# Fitting a minibinder to an acidic, aromatic site on a DUF7574 protein

This site posed a mixed chemical problem. Its aspartates and glutamates favor water, while the tyrosine and tryptophan rings among them offer surfaces to bury. A binder had to cover the rings without stranding charged or polar groups. The target was a DUF7574 domain-containing protein from an unclassified Microbacterium, and the binder was a 68-residue minibinder that met it with two helices.

Target sequence: MSTLDDHYIQFEGSDDLDFVPVVDVDLGESYEWDEFHAWYSPSRRAYFWASGAGCSCNSFADDLRSLDDFENGRARADVMAALNRYFDGQYYDRSQQRADALYTVNAFRPTEATR

Starting binder: SLAELEKLSEKLMELVFKFRDIIDELEEIKAKASPGEQAELQGIIMDLRAMKFMTEKEGKKVKKMMEQ

Here is the predicted structure of the unmutated complex.
Amino acid sequence: MSTLDDHYIQFEGSDDLDFVPVVDVDLGESYEWDEFHAWYSPSRRAYFWASGAGCSCNSFADDLRSLDDFENGRARADVMAALNRYFDGQYYDRSQQRADALYTVNAFRPTEATR
Amino acid sequence: SLAELEKLSEKLMELVFKFRDIIDELEEIKAKASPGEQAELQGIIMDLRAMKFMTEKEGKKVKKMMEQ
Repeated sequence: MSTLDDHYIQFEGSDDLDFVPVVDVDLGESYEWDEFHAWYSPSRRAYFWASGAGCSCNSFADDLRSLDDFENGRARADVMAALNRYFDGQYYDRSQQRADALYTVNAFRPTEATR
Repeated sequence: SLAELEKLSEKLMELVFKFRDIIDELEEIKAKASPGEQAELQGIIMDLRAMKFMTEKEGKKVKKMMEQ
């Protein structure tokens, strides 16, 4: 079961990725999308994430066609910073959603693969 | 049942990827087309993109039902 499939992300080699979900933020309504998603890869010892917003003329997954299309970083702090940048760009007050997302990332424990 | 919702979710995902494949092919055809043909192909592509987007939204609803 690929957690990338839950977001309709599929590309050559994506089925072999060992992405574990870290946080999922979905603020979209109706015919709009506005999303931030992050994963951790135990084999790569790194976090991967992507974010964006748009209308029904595209979707979150449309520009994620290879691993190089994801942002990445080795530390939880990299994801926290990215989340803060994502929420800093929000037009509406999303303080609760930001707090919940940061809490979720802070609670995440990297997998046993590093041992 | 949960099993039935899982099958529905998989079918919707297959449909999303079929839309993506068709759209990708149309983009390649459009890139080689005359300006008049490009405008018509762009209209078809945008309609298909909207259908794909709505299919993704329905798939997300089904996945949410599975969490209950």

All structures and changes in binding described here were computed, not measured. Each mutant was compared with the parent sequence, meaning the best design up to that point.

## 1. V16W

Against the target, the V16W mutant was predicted to perform far worse than the parent sequence. Val16, on the binder's first helix, had rested against the target's Tyr8. With tryptophan there, no reliable bound arrangement emerged, so contacts could not explain the loss. The large indole may simply not have fitted.

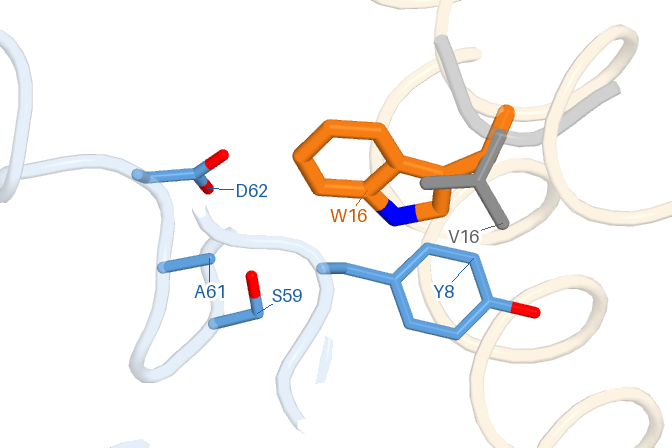
V16W near the target's Tyr8, Ser59, Ala61 and Asp62, with the old side chain in gray, the new one in orange and target residues in blue. The close-ups each come from a single predicted structure, whose polar contacts are dashed; the text counts only contacts that most of the models share.

## 2. R20K

R20K was probably indistinguishable from the parent sequence in predicted binding. Arg20, on the first helix, had hydrogen-bonded to the target's Gln10 backbone and lain against its like-charged Arg65. Lysine only grazed Gln10, and the binder's Asp24 lost its salt bridge to Arg65. New contacts, including a hydrogen bond from binder Lys57 to the target's Glu32 backbone, may have compensated.

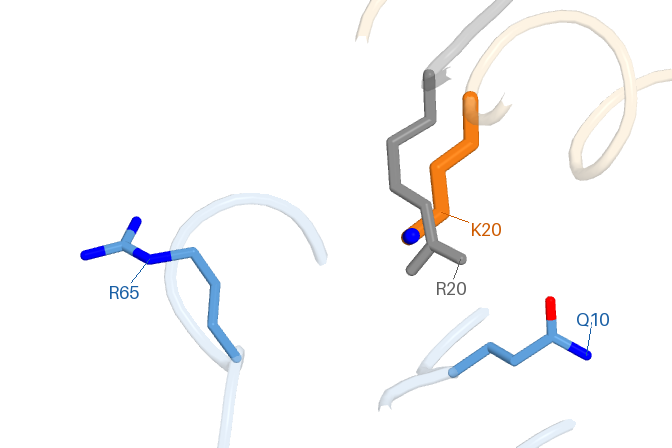
R20K beside the target's Gln10 and Arg65.

## 3. F53E

With the parent sequence as the baseline, F53E lowered predicted affinity. Phe53, on the second helix, had nestled among the target's Tyr31, Glu32, Trp33 and Ser56. Glutamate kept only Ser56 of these, hydrogen-bonded to the target's Ser59 backbone and approached its negative Asp62. Trading aromatic packing for charge repulsion was the likely cost.

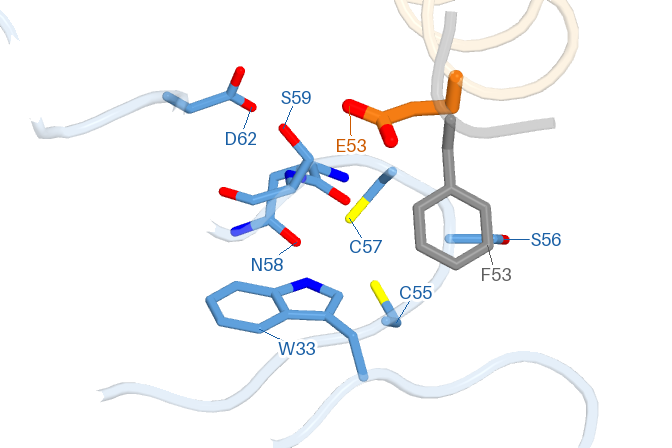
F53E with the target's Trp33, Ser56, Asn58, Ser59 and Asp62.

## 4. K52D

The K52D mutant seemed, in the model, to bind far less strongly than the parent sequence. Lys52, on the second helix, had hydrogen-bonded to the target's Ser59 and formed a salt bridge with its Asp62. The mutant could not be placed dependably, but reversing the charge plausibly turned attraction into repulsion.

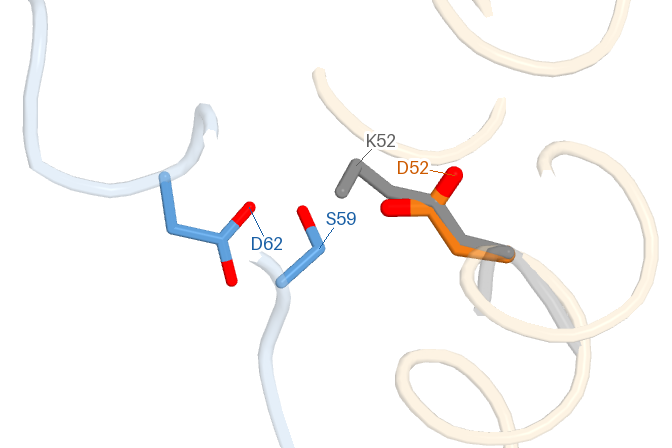
K52D beside the target's Ser59 and Asp62.

## 5. E56Y

For predicted binding, E56Y was harmful. Glu56, on the second helix, had touched the target's Tyr8 and hydrogen-bonded to its Ser59, despite lying near its Asp62. Tyrosine touched both Tyr8 and Ser59 but hydrogen-bonded to the target's Glu35 instead. Binder Lys52 also lost its bond to Ser59, suggesting that the polar network around this serine mattered.

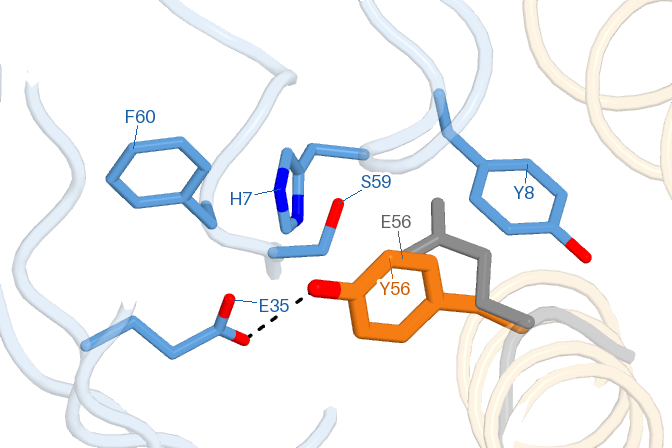
E56Y with the target's Tyr8, Glu35 and Ser59.

## 6. E56A

When E56A was made, predicted binding went down. Alanine still touched the target's Tyr8 and removed the negative charge near its Asp62, but could not hydrogen-bond to its Ser59. With no other contacts changing, that bond appeared to be worth more than relief from the repulsion.

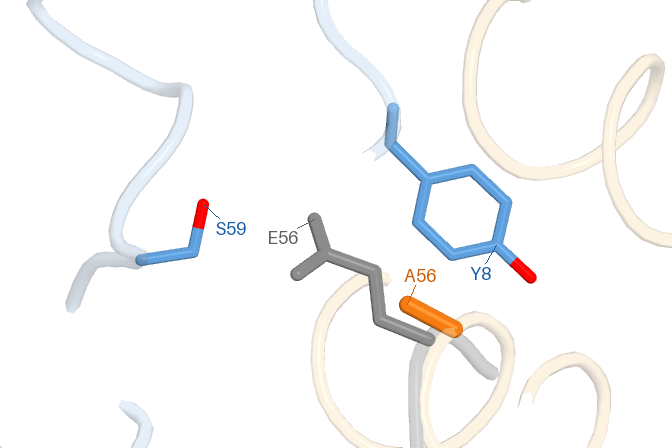
E56A beside the target's Tyr8 and Ser59.

## 7. R20D

The R20D mutant performed worse than the parent sequence in the prediction. Aspartate gave up arginine's contacts with the target's Gln10 and Arg65 and sat near its Asp62, while binder Lys52 lost its bond to the target's Ser59. Since lysine had been tolerated without the Gln10 bond, the negative charge was the likelier problem.

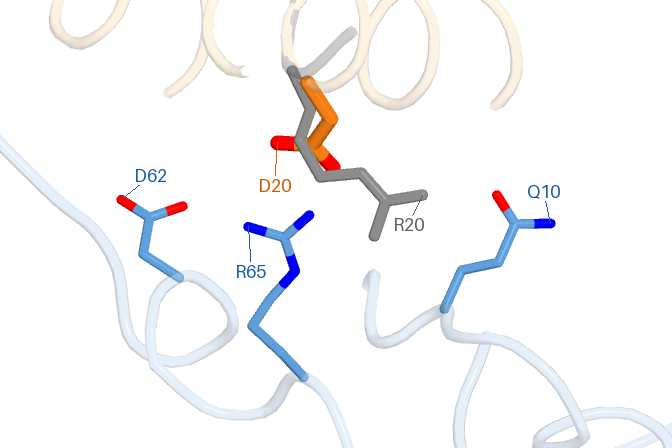
R20D with the target's Gln10, Asp62 and Arg65.

## 8. M13K

M13K was predicted to bind more tightly than the parent sequence. Met13, on the first helix, had lain against the target's Asp5 and Tyr8. Lysine preserved both contacts and added a salt bridge to Asp5, its hydrocarbon stem presumably standing in for methionine. Binder Lys60 lost contact with Tyr8, and binder Lys63 lost its bond to the Asp5 backbone, but M13K was carried forward.

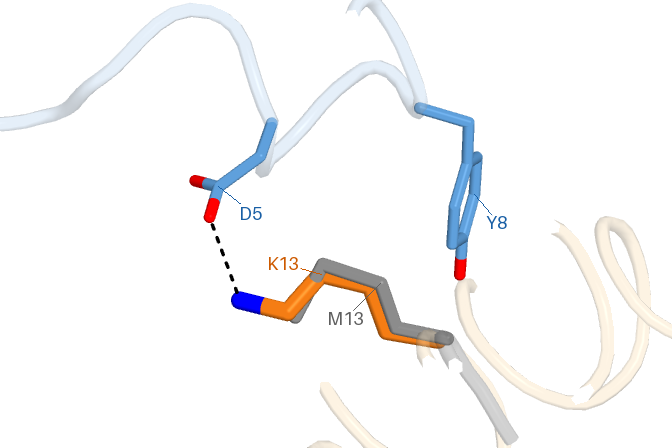
M13K beside the target's Asp5 and Tyr8.

## 9. K63H

Relative to the new parent sequence, K63H kept predicted affinity at baseline. Lys63, late in the second helix, had hydrogen-bonded to the backbone of the target's Asp6. Histidine also hydrogen-bonded to Asp6 and leaned against it, and binder Lys13 gained a salt bridge there. One workable arrangement had apparently replaced another.

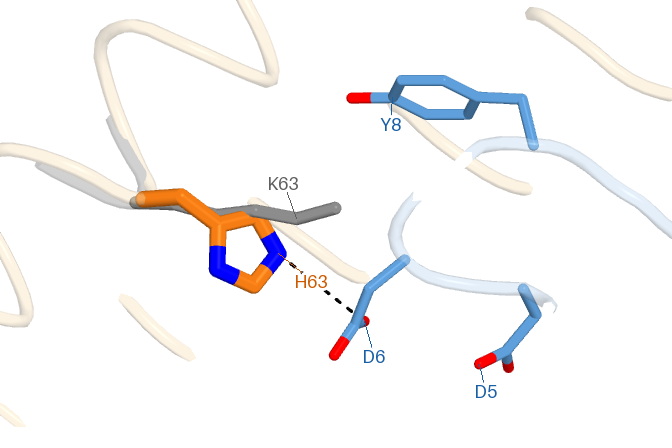
K63H with the target's Asp5, Asp6 and Tyr8.

## 10. F53H

The F53H mutant appeared to bind less strongly than the parent sequence in the model. Histidine retained the target's Trp33 and Ser56 and hydrogen-bonded to its Asn58 backbone, but lost its Tyr31 and Glu32. A smaller, more polar ring probably covered this patch less well than phenylalanine.

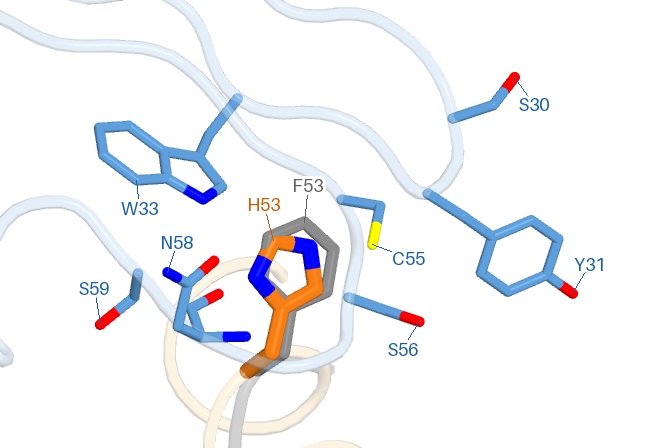
F53H with the target's Tyr31, Trp33, Ser56 and Asn58.

## 11. R20K

Repeated alongside Lys13, R20K was inconsequential for predicted binding. Lysine again gave up the hydrogen bond to the target's Gln10 and the contact with its Arg65, while binder Lys57 again reached the target's Glu32 backbone. Arginine's particular contacts looked dispensable when another positive residue replaced it.

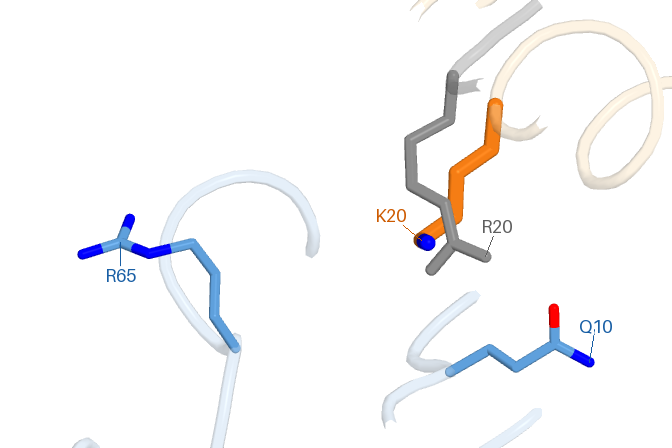
R20K beside the target's Gln10 and Arg65.

## 12. S9F

With S9F in the binder, predicted binding went up. Ser9, on the first helix, had made no lasting contact, whereas phenylalanine reached the target's Asp6. Binder Lys13 also gained a salt bridge to Asp6, and the backbone of binder Glu56 hydrogen-bonded to the target's Tyr8. The ring may have both extended the interface and settled its neighbors. S9F joined the parent sequence.

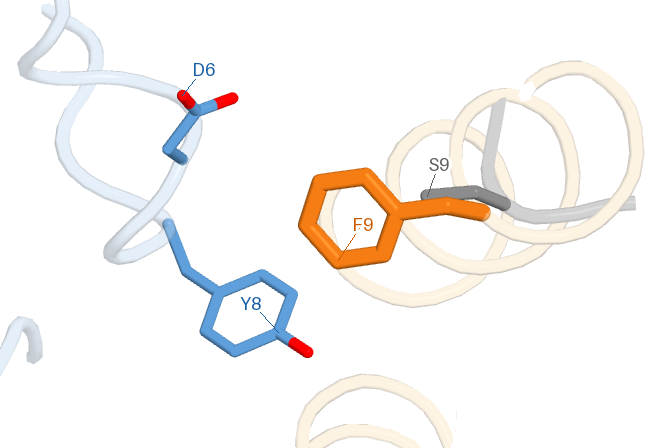
S9F beside the target's Asp6 and Tyr8.

## 13. A50F

Against the target, the A50F mutant was predicted to outperform the parent sequence. Ala50, a turn from Phe53 on the binder's second helix, had only brushed the target's Ser56. Phenylalanine lay against both Ser56 and the target's Tyr31 without altering other contacts, probably burying ring surface that alanine could not reach. A50F was kept.

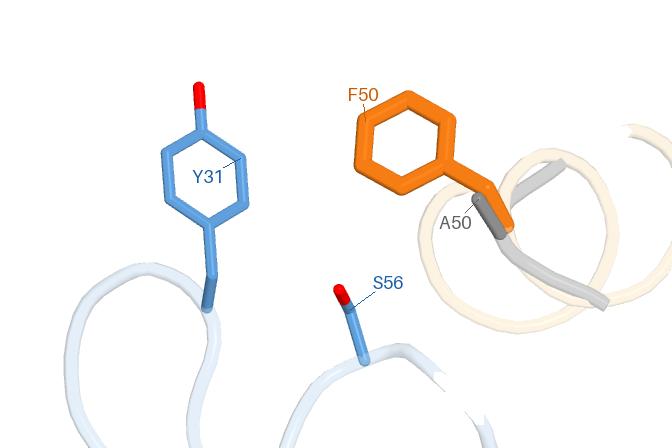
A50F beside the target's Tyr31 and Ser56.

## 14. F53D

F53D was predicted to bind far more loosely than the parent sequence. Aspartate abandoned the target's Tyr31, Glu32 and Trp33, keeping its Ser56 and hydrogen-bonding to its Asn58 backbone. Like glutamate, it also brought a negative charge near the target's Asp62. Even with Phe50 present, the binder apparently needed its ring at position 53.

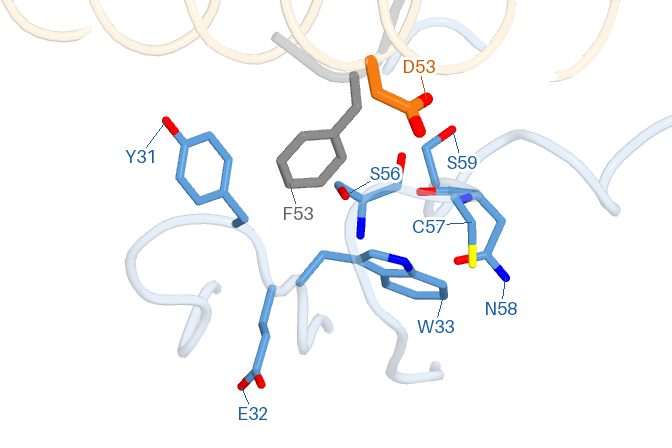
F53D with the target's Tyr31, Glu32, Trp33, Ser56 and Asn58.

## 15. E56D

Compared with the parent sequence, E56D lowered computed affinity. Aspartate kept the contacts with the target's Tyr8 but, being one methylene shorter, missed its Ser59. Binder Lys57 also switched from the target's Ser30 backbone to that of its Glu32. Every replacement for Glu56 had lost the Ser59 hydrogen bond, suggesting that reach mattered and charge alone was insufficient.

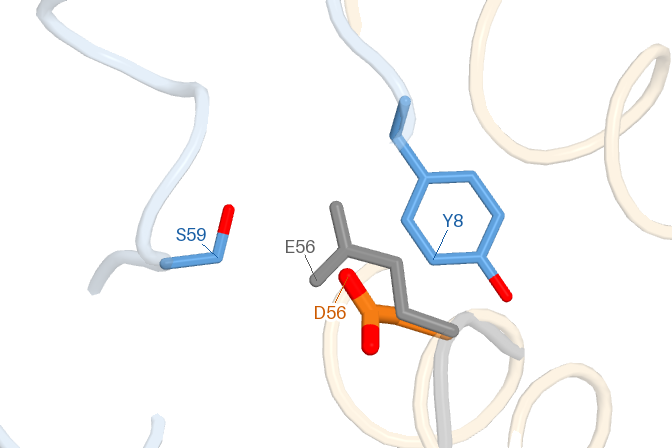
E56D beside the target's Tyr8 and Ser59.

## 16. K63H

Retested with Phe9 and Phe50 present, the K63H mutant seemed in the model to bind about as strongly as the parent sequence. This time histidine merely skimmed the target's Asp6, without replacing lysine's hydrogen bond to its backbone. That bond probably contributed little.

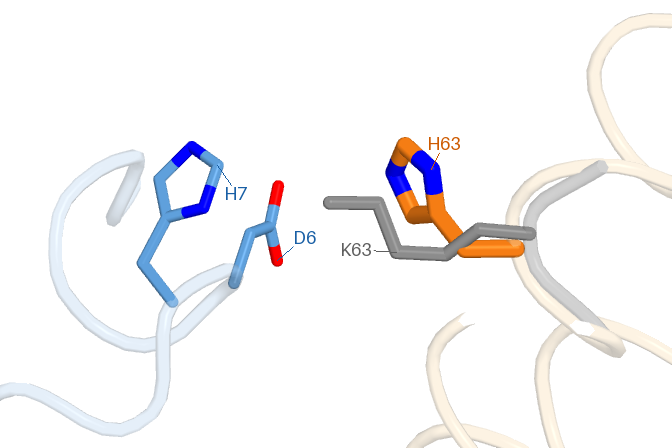
K63H beside the target's Asp6 and His7.

## 17. M46I

M46I made no appreciable difference to predicted binding. Met46, on the second helix, had touched the target's Cys57, and the shorter, branched isoleucine made no persistent contact. The methionine contact therefore looked peripheral.

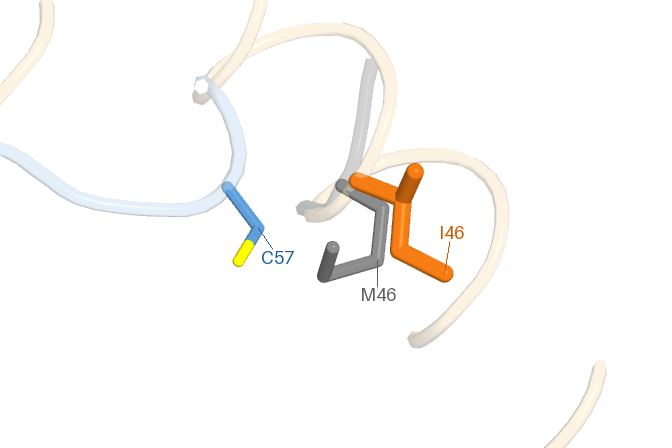
M46I near the target's Cys57.

## 18. K60R

When K60R was introduced, predicted binding fell. Lys60, on the second helix, had formed salt bridges with the target's Asp26 and Glu35. Arginine kept only Asp26, although binder Lys63 gained contact with the target's Asp6. The broad guanidinium group may have fitted between the acids less well than lysine's compact amine.

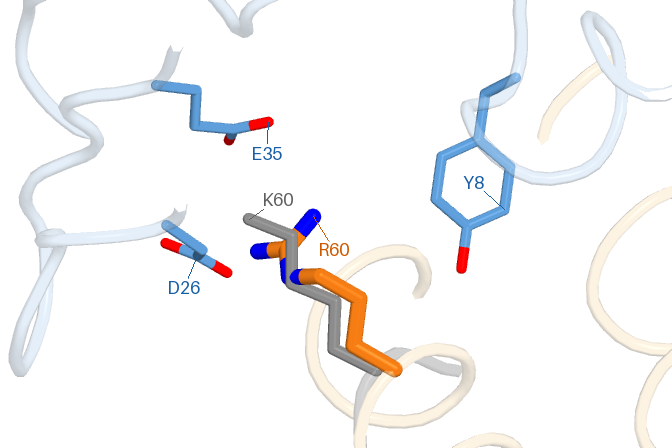
K60R with the target's Tyr8, Asp26 and Glu35.

## The final design

The best design combined M13K, S9F and A50F. It was predicted to bind far better than the starting binder, with a confidently modelled interface.

Final binder: SLAELEKLFEKLKELVFKFRDIIDELEEIKAKASPGEQAELQGIIMDLRFMKFMTEKEGKKVKKMMEQ

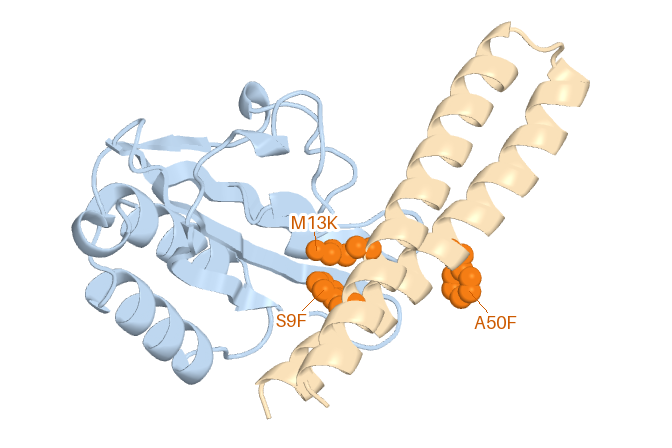
The whole final complex, with the target in pale blue, the binder in pale orange and the side chains changed by S9F, M13K and A50F as orange spheres.

## What this target wanted from a binder

The predictions favored phenylalanine at binder positions 50 and 53, covering the target's patch around Tyr31, Trp33 and Ser56, and at position 9, against the target's Asp6 and Tyr8. They favored lysine facing the target's acids: binder Lys13 at Asp5 and Asp6, Lys52 at Asp62, and Lys60 between Asp26 and Glu35. Binder position 56 did best with glutamate, long enough to hydrogen-bond to the target's Ser59, and position 16 with the small valine beside the target's Tyr8.

Elsewhere the binder had latitude, accepting arginine or lysine at position 20, methionine or isoleucine at 46, and lysine or histidine at 63. The predictions argued against acids at binder positions 20, 52 and 53, all near the target's Asp62, and against tryptophan at 16. They also disfavored the seemingly conservative F53H, E56D and K60R, each of which kept a ring or a charge but lost a specific partner on the target.